Designing a minibinder against a putative pterin-4-alpha-carbinolamine dehydratase

The target is a putative pterin-4-alpha-carbinolamine dehydratase from Geodermatophilaceae.

Target sequence: MGAAEVAAALAGLPAWQGDEHGISRSRRFPSMLAAAEAVVEIAAEADEMDHHPDVDLRYRTMHVGLTTHDVGGVTELDLRLAREIDRVLGEDQGPRALDRTDEQRTRARRPPAQPGSGA

Starting binder sequence: MDLSFDERRFRLDDPSLRVDASPASGRSGWAFATLSRGGASDEELREVLRALARIADRNRINVDLRIIFD

Predicted starting complex, target first:
């Protein structure tokens, strides 16, 4: 998909951000157990579509990424799966609106390249 | 379903589902884990994730878990 098409689609997906190379969303859960339950529901939707997201759990924060590797970017399958994932996760937590991960990511998320690189 | 924690490693010996976690280099109290769901049922996946969450909480480990659906 071209950049303009993905940008237009993201206007209808307020919980998601990204560009033509990939889109992602996050959700913070009250516990790692709650996040785990959501993983199972996402897996069921992905299995039905035969198209699976990248999922990372950082303690109780879920990060979901979508791209189609065969194409090297976002496709209609990614956008369809994004809508299904929104049905599972709810649409009321955008990574940009309430729980910006930039501050949390700077403090907690970043995988270290070197010991002591947290500065 | 058997998960073990050994030197901050999580291991699961189940033919339909694999978990491997090890300490994150350079980050105290963190582990990186990979869970590969092969033919595991939704219930098995749920049980493994619950067990991993308990082990992480009990040992005060923050886990970055990558989930592979293959």
């Amino acid at each position: 998909m071209g950049a303009a098409e993905v940008a237009a689609a993201l206007a209808g997906l307020p919980a998601w951000q990204g560009d033509e190379h990939g889109i992602s969303r996050s959700r913070r859960f009250p516990s790692m157990l709650a996040a785990a339950e959501a993983v199972v529901e996402i897996a069921a939707e992905a299995d039905e579509m035969d198209h699976h997201p990248d999922v990372d759990l950082r303690y109780r924060t879920m990060h979901v990424g979508l791209t189609t590797h065969d194409v090297g970017g976002v496709t209609e399958l990614d956008l369809r799966l994004a809508r299904e994932i929104d049905r599972v996760l709810g649409e009321d937590q955008g990574p940009r609106a309430l729980d910006r991960t930039d501050e949390q990511r700077t403090r907690a998320r970043r995988p270290p390249a070197q010991p002591g690189s947290g500065a | 379903m058997d998960l073990s924690f050994d030197e901050r490693r999580f291991r699961l010996d189940d033919p339909s589902l694999r978990v491997d976690a090890s300490p994150a280099s350079g980050r105290s109290g963190w582990a990186f884990a990979t869970l590969s769901r092969g033919g595991a049922s939704d219930e098995e996946l749920r049980e493994v994730l619950r067990a991993l969450a308990r082990i992480a909480d009990r040992n005060r480990i923050n886990v970055d878990l990558r989930i592979i659906f293959d």

All structures and effects described here come from computation, and none has been measured experimentally.

The binder's helix residue L45 rests on the target's V40, while its strand residue I67 contacts target V39, V55 and L57. What follows from substituting L to F at position 45 and I to M at position 67? Predicted affinity falls, and the starting design stays. No reliable binding pose emerges, so contacts cannot show which substitution is responsible.

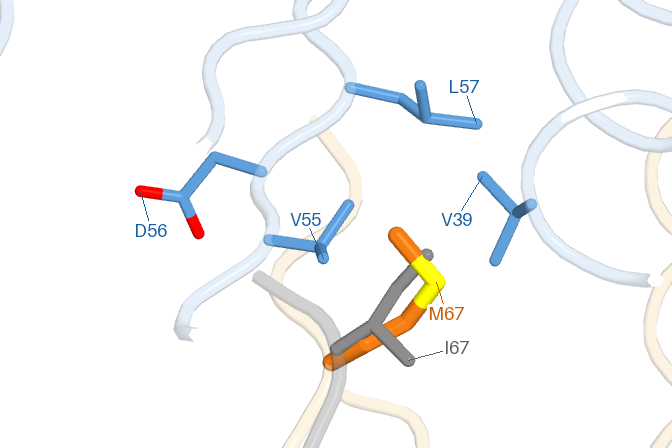
I to M at position 67 near target V39, V55, D56 and L57, with the old side chain gray, the new one orange and target residues blue. These views use one predicted model apiece and draw its polar contacts as dashes; the discussion ignores those that don't recur across predictions.

On the same binder strand, L65 touches target L57 and hydrogen-bonds to it backbone to backbone. What does L to T at position 65 do? Predicted affinity hardly moves, and the substitution is not kept. T65 loses the packing but retains the hydrogen bond, suggesting that the backbone matters more here than the side chain.

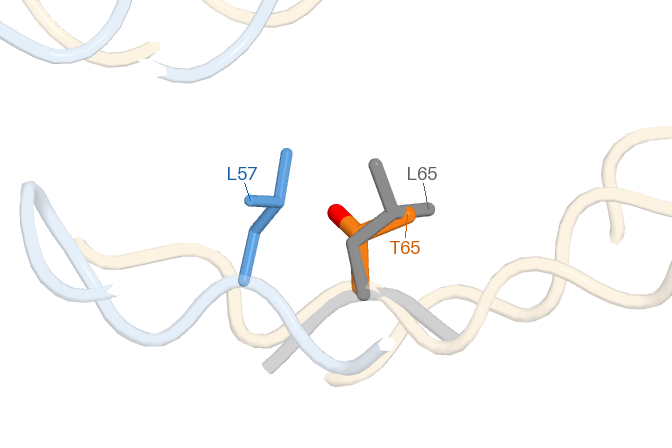
L to T at position 65, beside target L57.

In the binder, helix residue A53 meets target M32, and strand residue N62 only grazes target Y59. How do A to V at position 53 and N to R at position 62 fare together? Predicted affinity rises, making this the best design so far. V53 reaches both M32 and L33, while R62 and the binder's W30 settle against Y59. Fuller coverage of these hydrophobic side chains probably outweighs the contacts lost by binder D42, R66 and I67, though neither substitution can be credited alone.

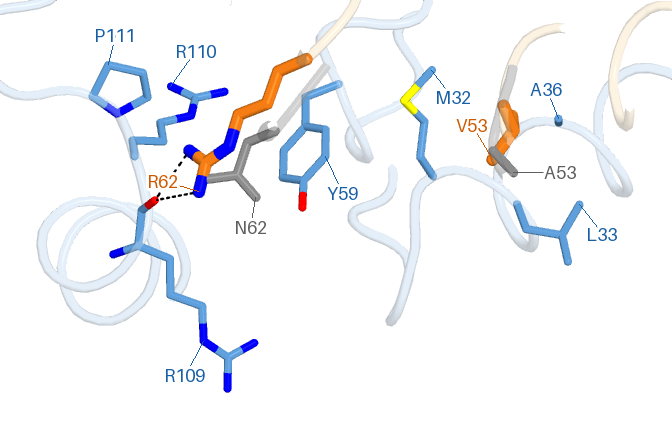
A to V at position 53 and N to R at position 62, with target residues including M32, L33 and Y59.

Near the end of that strand, binder F69 lies against target A43, H52, P53 and V55. What is the effect of F to L at position 69? The step leaves predicted affinity about level and is not adopted. L69 keeps these partners except V55, and the contacts just lost by binder D42, R66 and I67 return. An aromatic ring appears to be optional here.

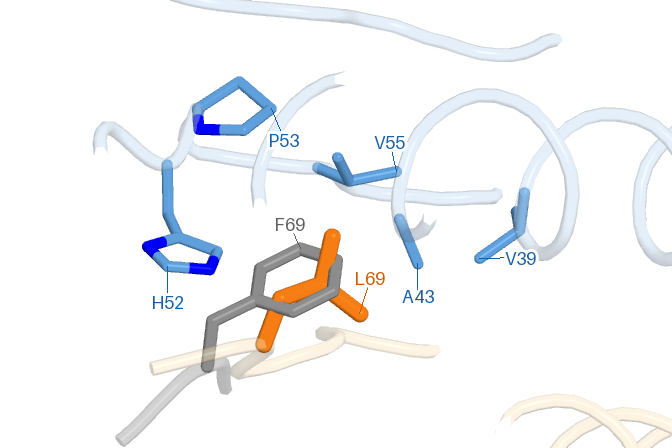
F to L at position 69, among target V39, A43, H52, P53 and V55.

On another binder strand, W30 contacts target Y59, and R37 forms a salt bridge with target D47 and a hydrogen bond to H52. What comes of W to F at position 30 with R to Y at position 37? The pair lowers predicted affinity and is dropped. F30 has no lasting contact, while Y37 touches A43 and D47 and hydrogen-bonds to D47. The smaller ring at 30, the missing positive charge at 37, or both could be the cause.

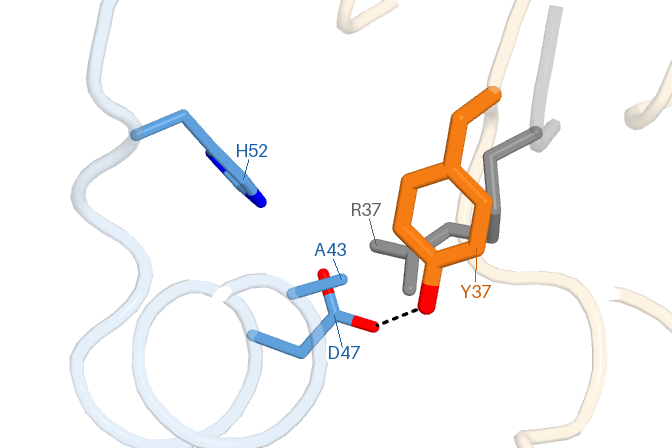
R to Y at position 37, with target A43, D47 and H52.

Binder R62 rests on target Y59, and binder I67 contacts V39 and V55, pairing with the backbone of V55. What happens with R to Y at position 62 and I to L at position 67? Predicted affinity falls sharply, so neither is retained. The model finds no dependable pose. Isoleucine's branching near the backbone suits strands, which may matter, but the two effects cannot be separated.

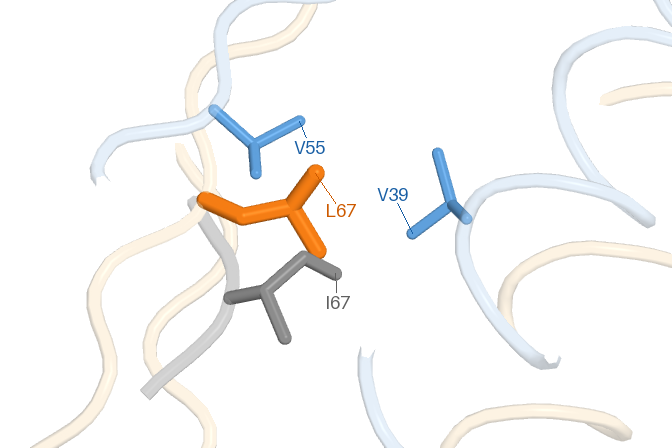
I to L at position 67, near target V39 and V55.

The binder's loop residue R27 has no stable target contact, whereas V53 touches target M32 and L33. Where do R to N at position 27 and V to L at position 53 lead? Predicted affinity goes down, and the pair is set aside. N27 stays clear of the target, and L53 touches only M32. Binder W30 loses Y59, and binder V63 loses both M32 and its backbone bond to Y59, so the longer leucine may be prying this end of the interface apart.

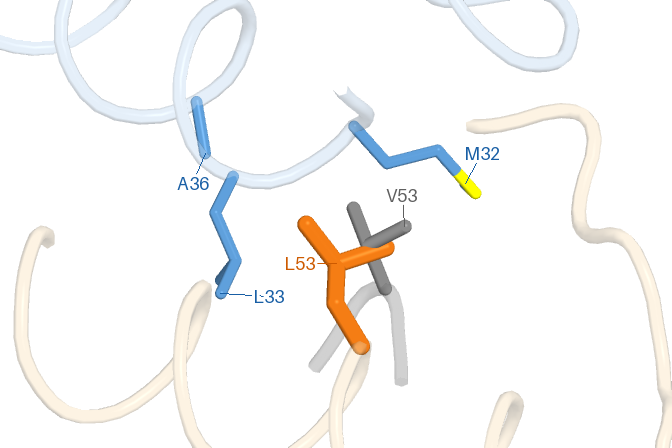
V to L at position 53, with target M32, L33 and A36.

With binder R27 away from the interface and L45 on target V40, what do R to G at position 27 and L to F at position 45 produce? They reduce predicted affinity and are discarded. G27 makes no steady contact, and F45 touches V39 as well as V40, so the contacts do not explain the decline. The ring may fit poorly, or glycine may loosen the loop.

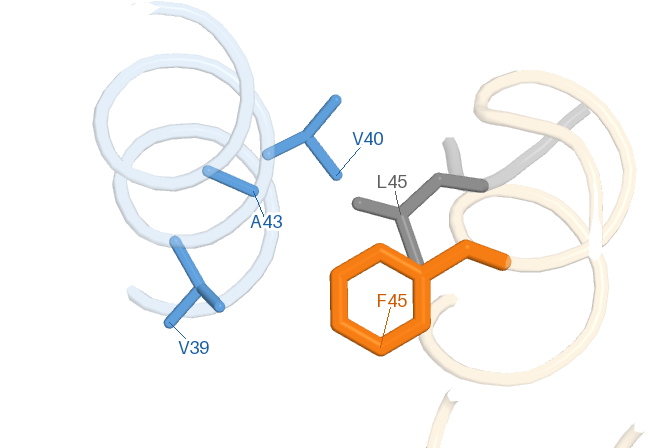
L to F at position 45, near target V39, V40 and A43.

Binder strand residue D64 lies against target R58 and forms a salt bridge with it. How does the design respond to D to N at position 64? Predicted affinity is essentially unchanged, and D64 stays. N64 still touches R58 without the salt bridge, implying that this charge pair contributes little.

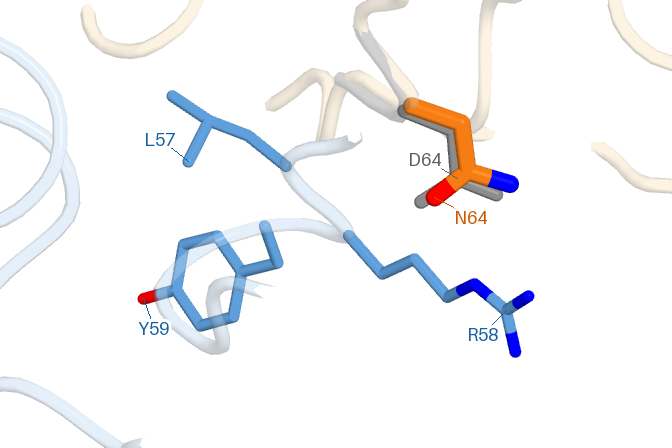
D to N at position 64, alongside target L57, R58 and Y59.

From the binder's helix, L49 contacts target A36 and V39, while R62 sits on target Y59. What results from L to V at position 49 and R to K at position 62? There is a large fall in predicted affinity, and both are rejected. V49 retains A36 but no longer reaches V39, and K62 still touches Y59. Valine may leave a hydrophobic gap, though lysine also lacks the flat guanidinium group that lets arginine lie against aromatic rings.

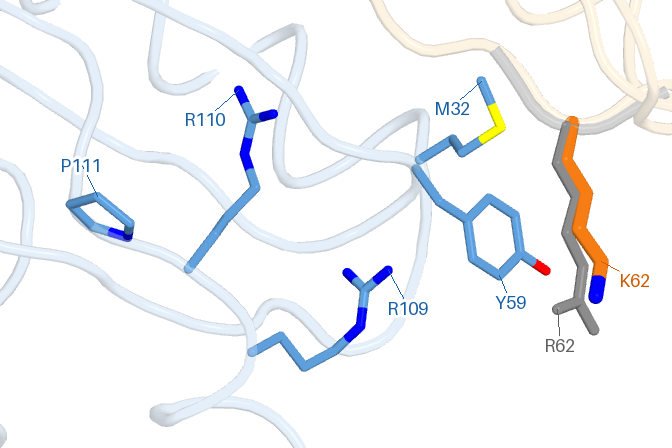
R to K at position 62, with target residues including M32 and Y59.

Binder L49 and I67 share target V39, with L49 also touching A36 and I67 also touching V55. What about L to Q at position 49 and I to F at position 67? Predicted affinity drops steeply, leaving the best design so far in place. No trustworthy pose is found. A polar amide and a bulky ring could each disrupt the packing around V39.

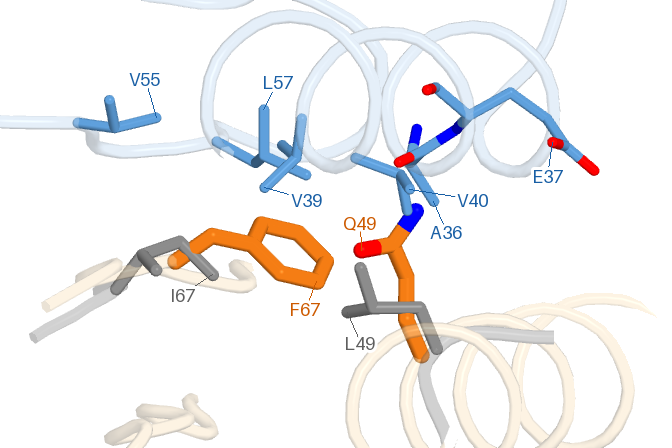
L to Q at position 49 and I to F at position 67, overlaid on the earlier design's pose near target A36, V39, V55 and L57.

Given binder I67's contacts with target V39 and V55, what does I to R at position 67 do alone? It brings predicted affinity down and is not carried forward. R67 hydrogen-bonds with V55 and D56 through backbone atoms but loses the hydrophobic packing. Binder I68 now meets V39 and pairs with V55, and binder F69 reaches target I42. The strand seems to shift, perhaps to avoid burying a charge.

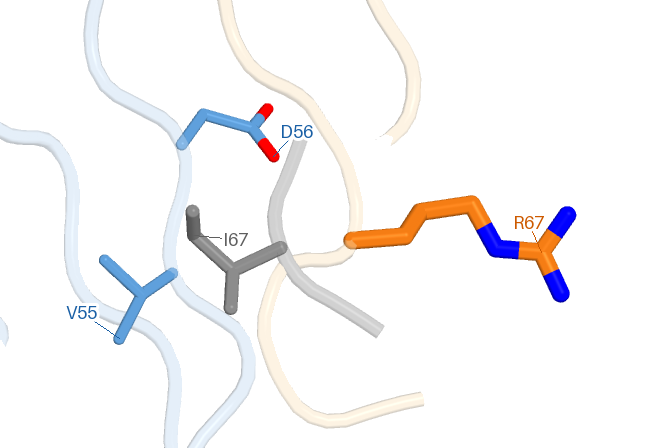
I to R at position 67 near target V55 and D56, with the earlier binder overlaid on the new pose.

Binder D64 pairs with target R58, and binder F69 covers A43, H52, P53 and V55. How does D to S at position 64 play out with F to Q at position 69? Predicted affinity falls a long way, and the pair is abandoned. The complex has no convincing pose. Since removing the charge at 64 was tolerated earlier, the polar glutamine is the likelier cause, although serine is untested alone.

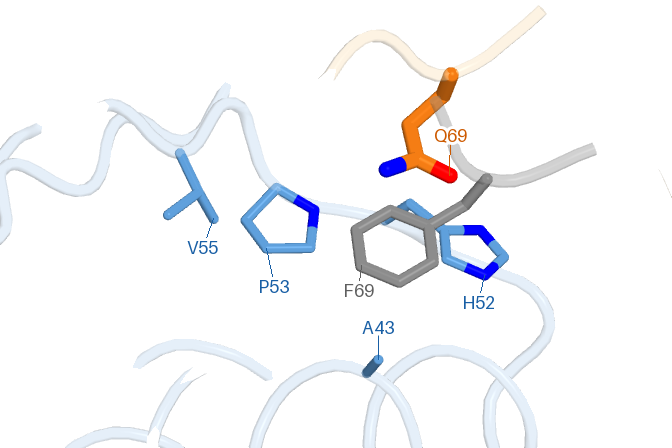
F to Q at position 69, with target A43, H52, P53 and V55.

The binder's loop residue E7 has no persistent target contact, while F69 occupies the patch around target P53. What is the outcome of E to G at position 7 with F to L at position 69? Predicted affinity holds roughly steady, and neither is kept. G7 remains off the interface, and L69 again contacts A43, H52 and P53. This matches the leucine substitution alone, so position 7 appears to matter little.

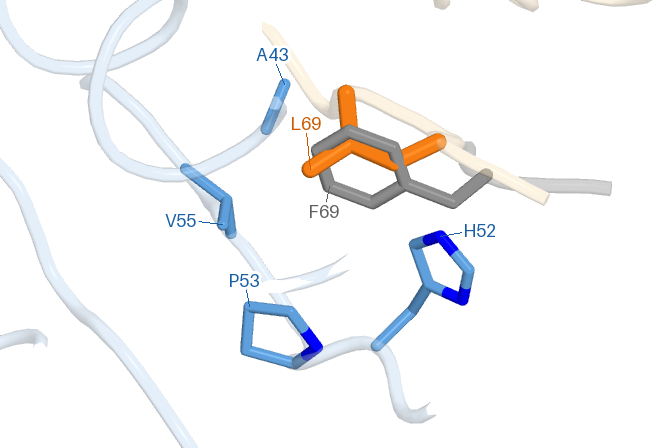
F to L at position 69, beside target A43, H52, P53 and V55.

At the binder's C-terminus, neither strand residue I68 nor loop residue D70 touches the target consistently. What do I to F at position 68 and D to Q at position 70 bring? Predicted affinity rises, and both enter the best design so far. Neither new residue makes steady contact. Binder R66 regains its salt bridge with target D56, but that also happened in steps with no gain, so the contacts leave the rise unexplained.

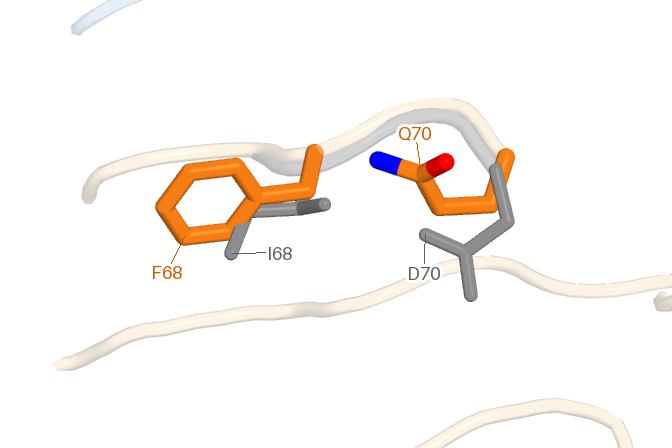
I to F at position 68 and D to Q at position 70, with no target residue near enough to draw.

The binder's helix residue D42 sits close to target D47, another negative charge. What happens on substituting D to L at position 42? Up goes predicted affinity, and the substitution is kept. L42 nestles against target A43 and A44, probably helping both by removing repulsion and by covering a small nonpolar surface.

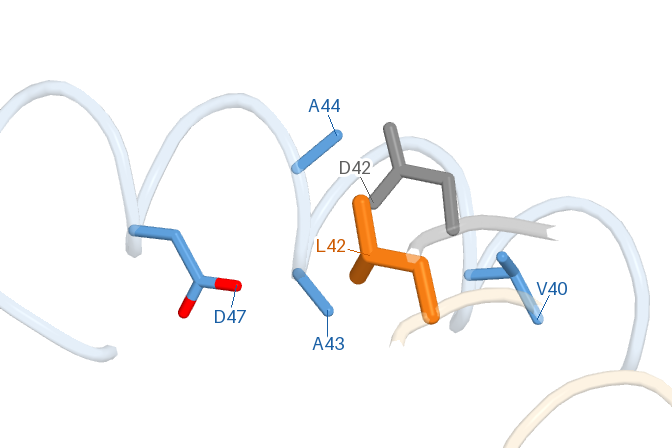
D to L at position 42, with target V40, A43, A44 and D47.

The best design overall carries L42, V53, R62, F68 and Q70. Its modelled interface is confident, and its predicted affinity is far above that of the starting design.

Final binder sequence: MDLSFDERRFRLDDPSLRVDASPASGRSGWAFATLSRGGASLEELREVLRALVRIADRNRIRVDLRIFFQ

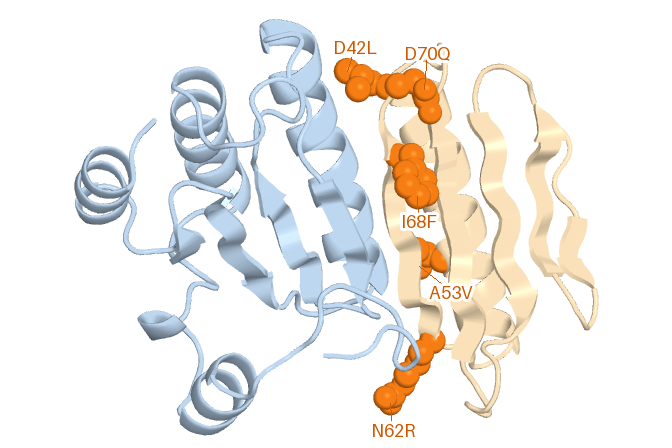
The whole final complex, with the target pale blue, the binder pale orange and side chains that differ from the start as orange spheres.

The predictions favor a binder that pairs a strand with the target's strand and lays a helix along the target's helix. Binder positions 63, 65 and 67 supply backbone hydrogen bonds to target Y59, L57 and V55. Isoleucine is preferred at 67, where every variant with a replacement lost ground, though only arginine was tested alone. Position 69 suits a hydrophobic residue such as phenylalanine or leucine, while 65 tolerates threonine and 64 needs no charge.

Along the binder's helix, the predictions favor aliphatic side chains of matching size: leucine at 42, 45 and 49 against target A43, A44, V40 and V39, and valine at 53 against M32 and L33. Around them, binder W30 and R62 cover target Y59, R37 pairs with D47, and R46 and R50 pair with E37. F68 and Q70 are favored together for unclear reasons. The model argues against a negative charge near target D47 and arginine at 67. Less certainly, because the evidence comes from paired substitutions, it also disfavors glutamine at 49 or 69, a shorter side chain at 49, and extra bulk at 45 or 53.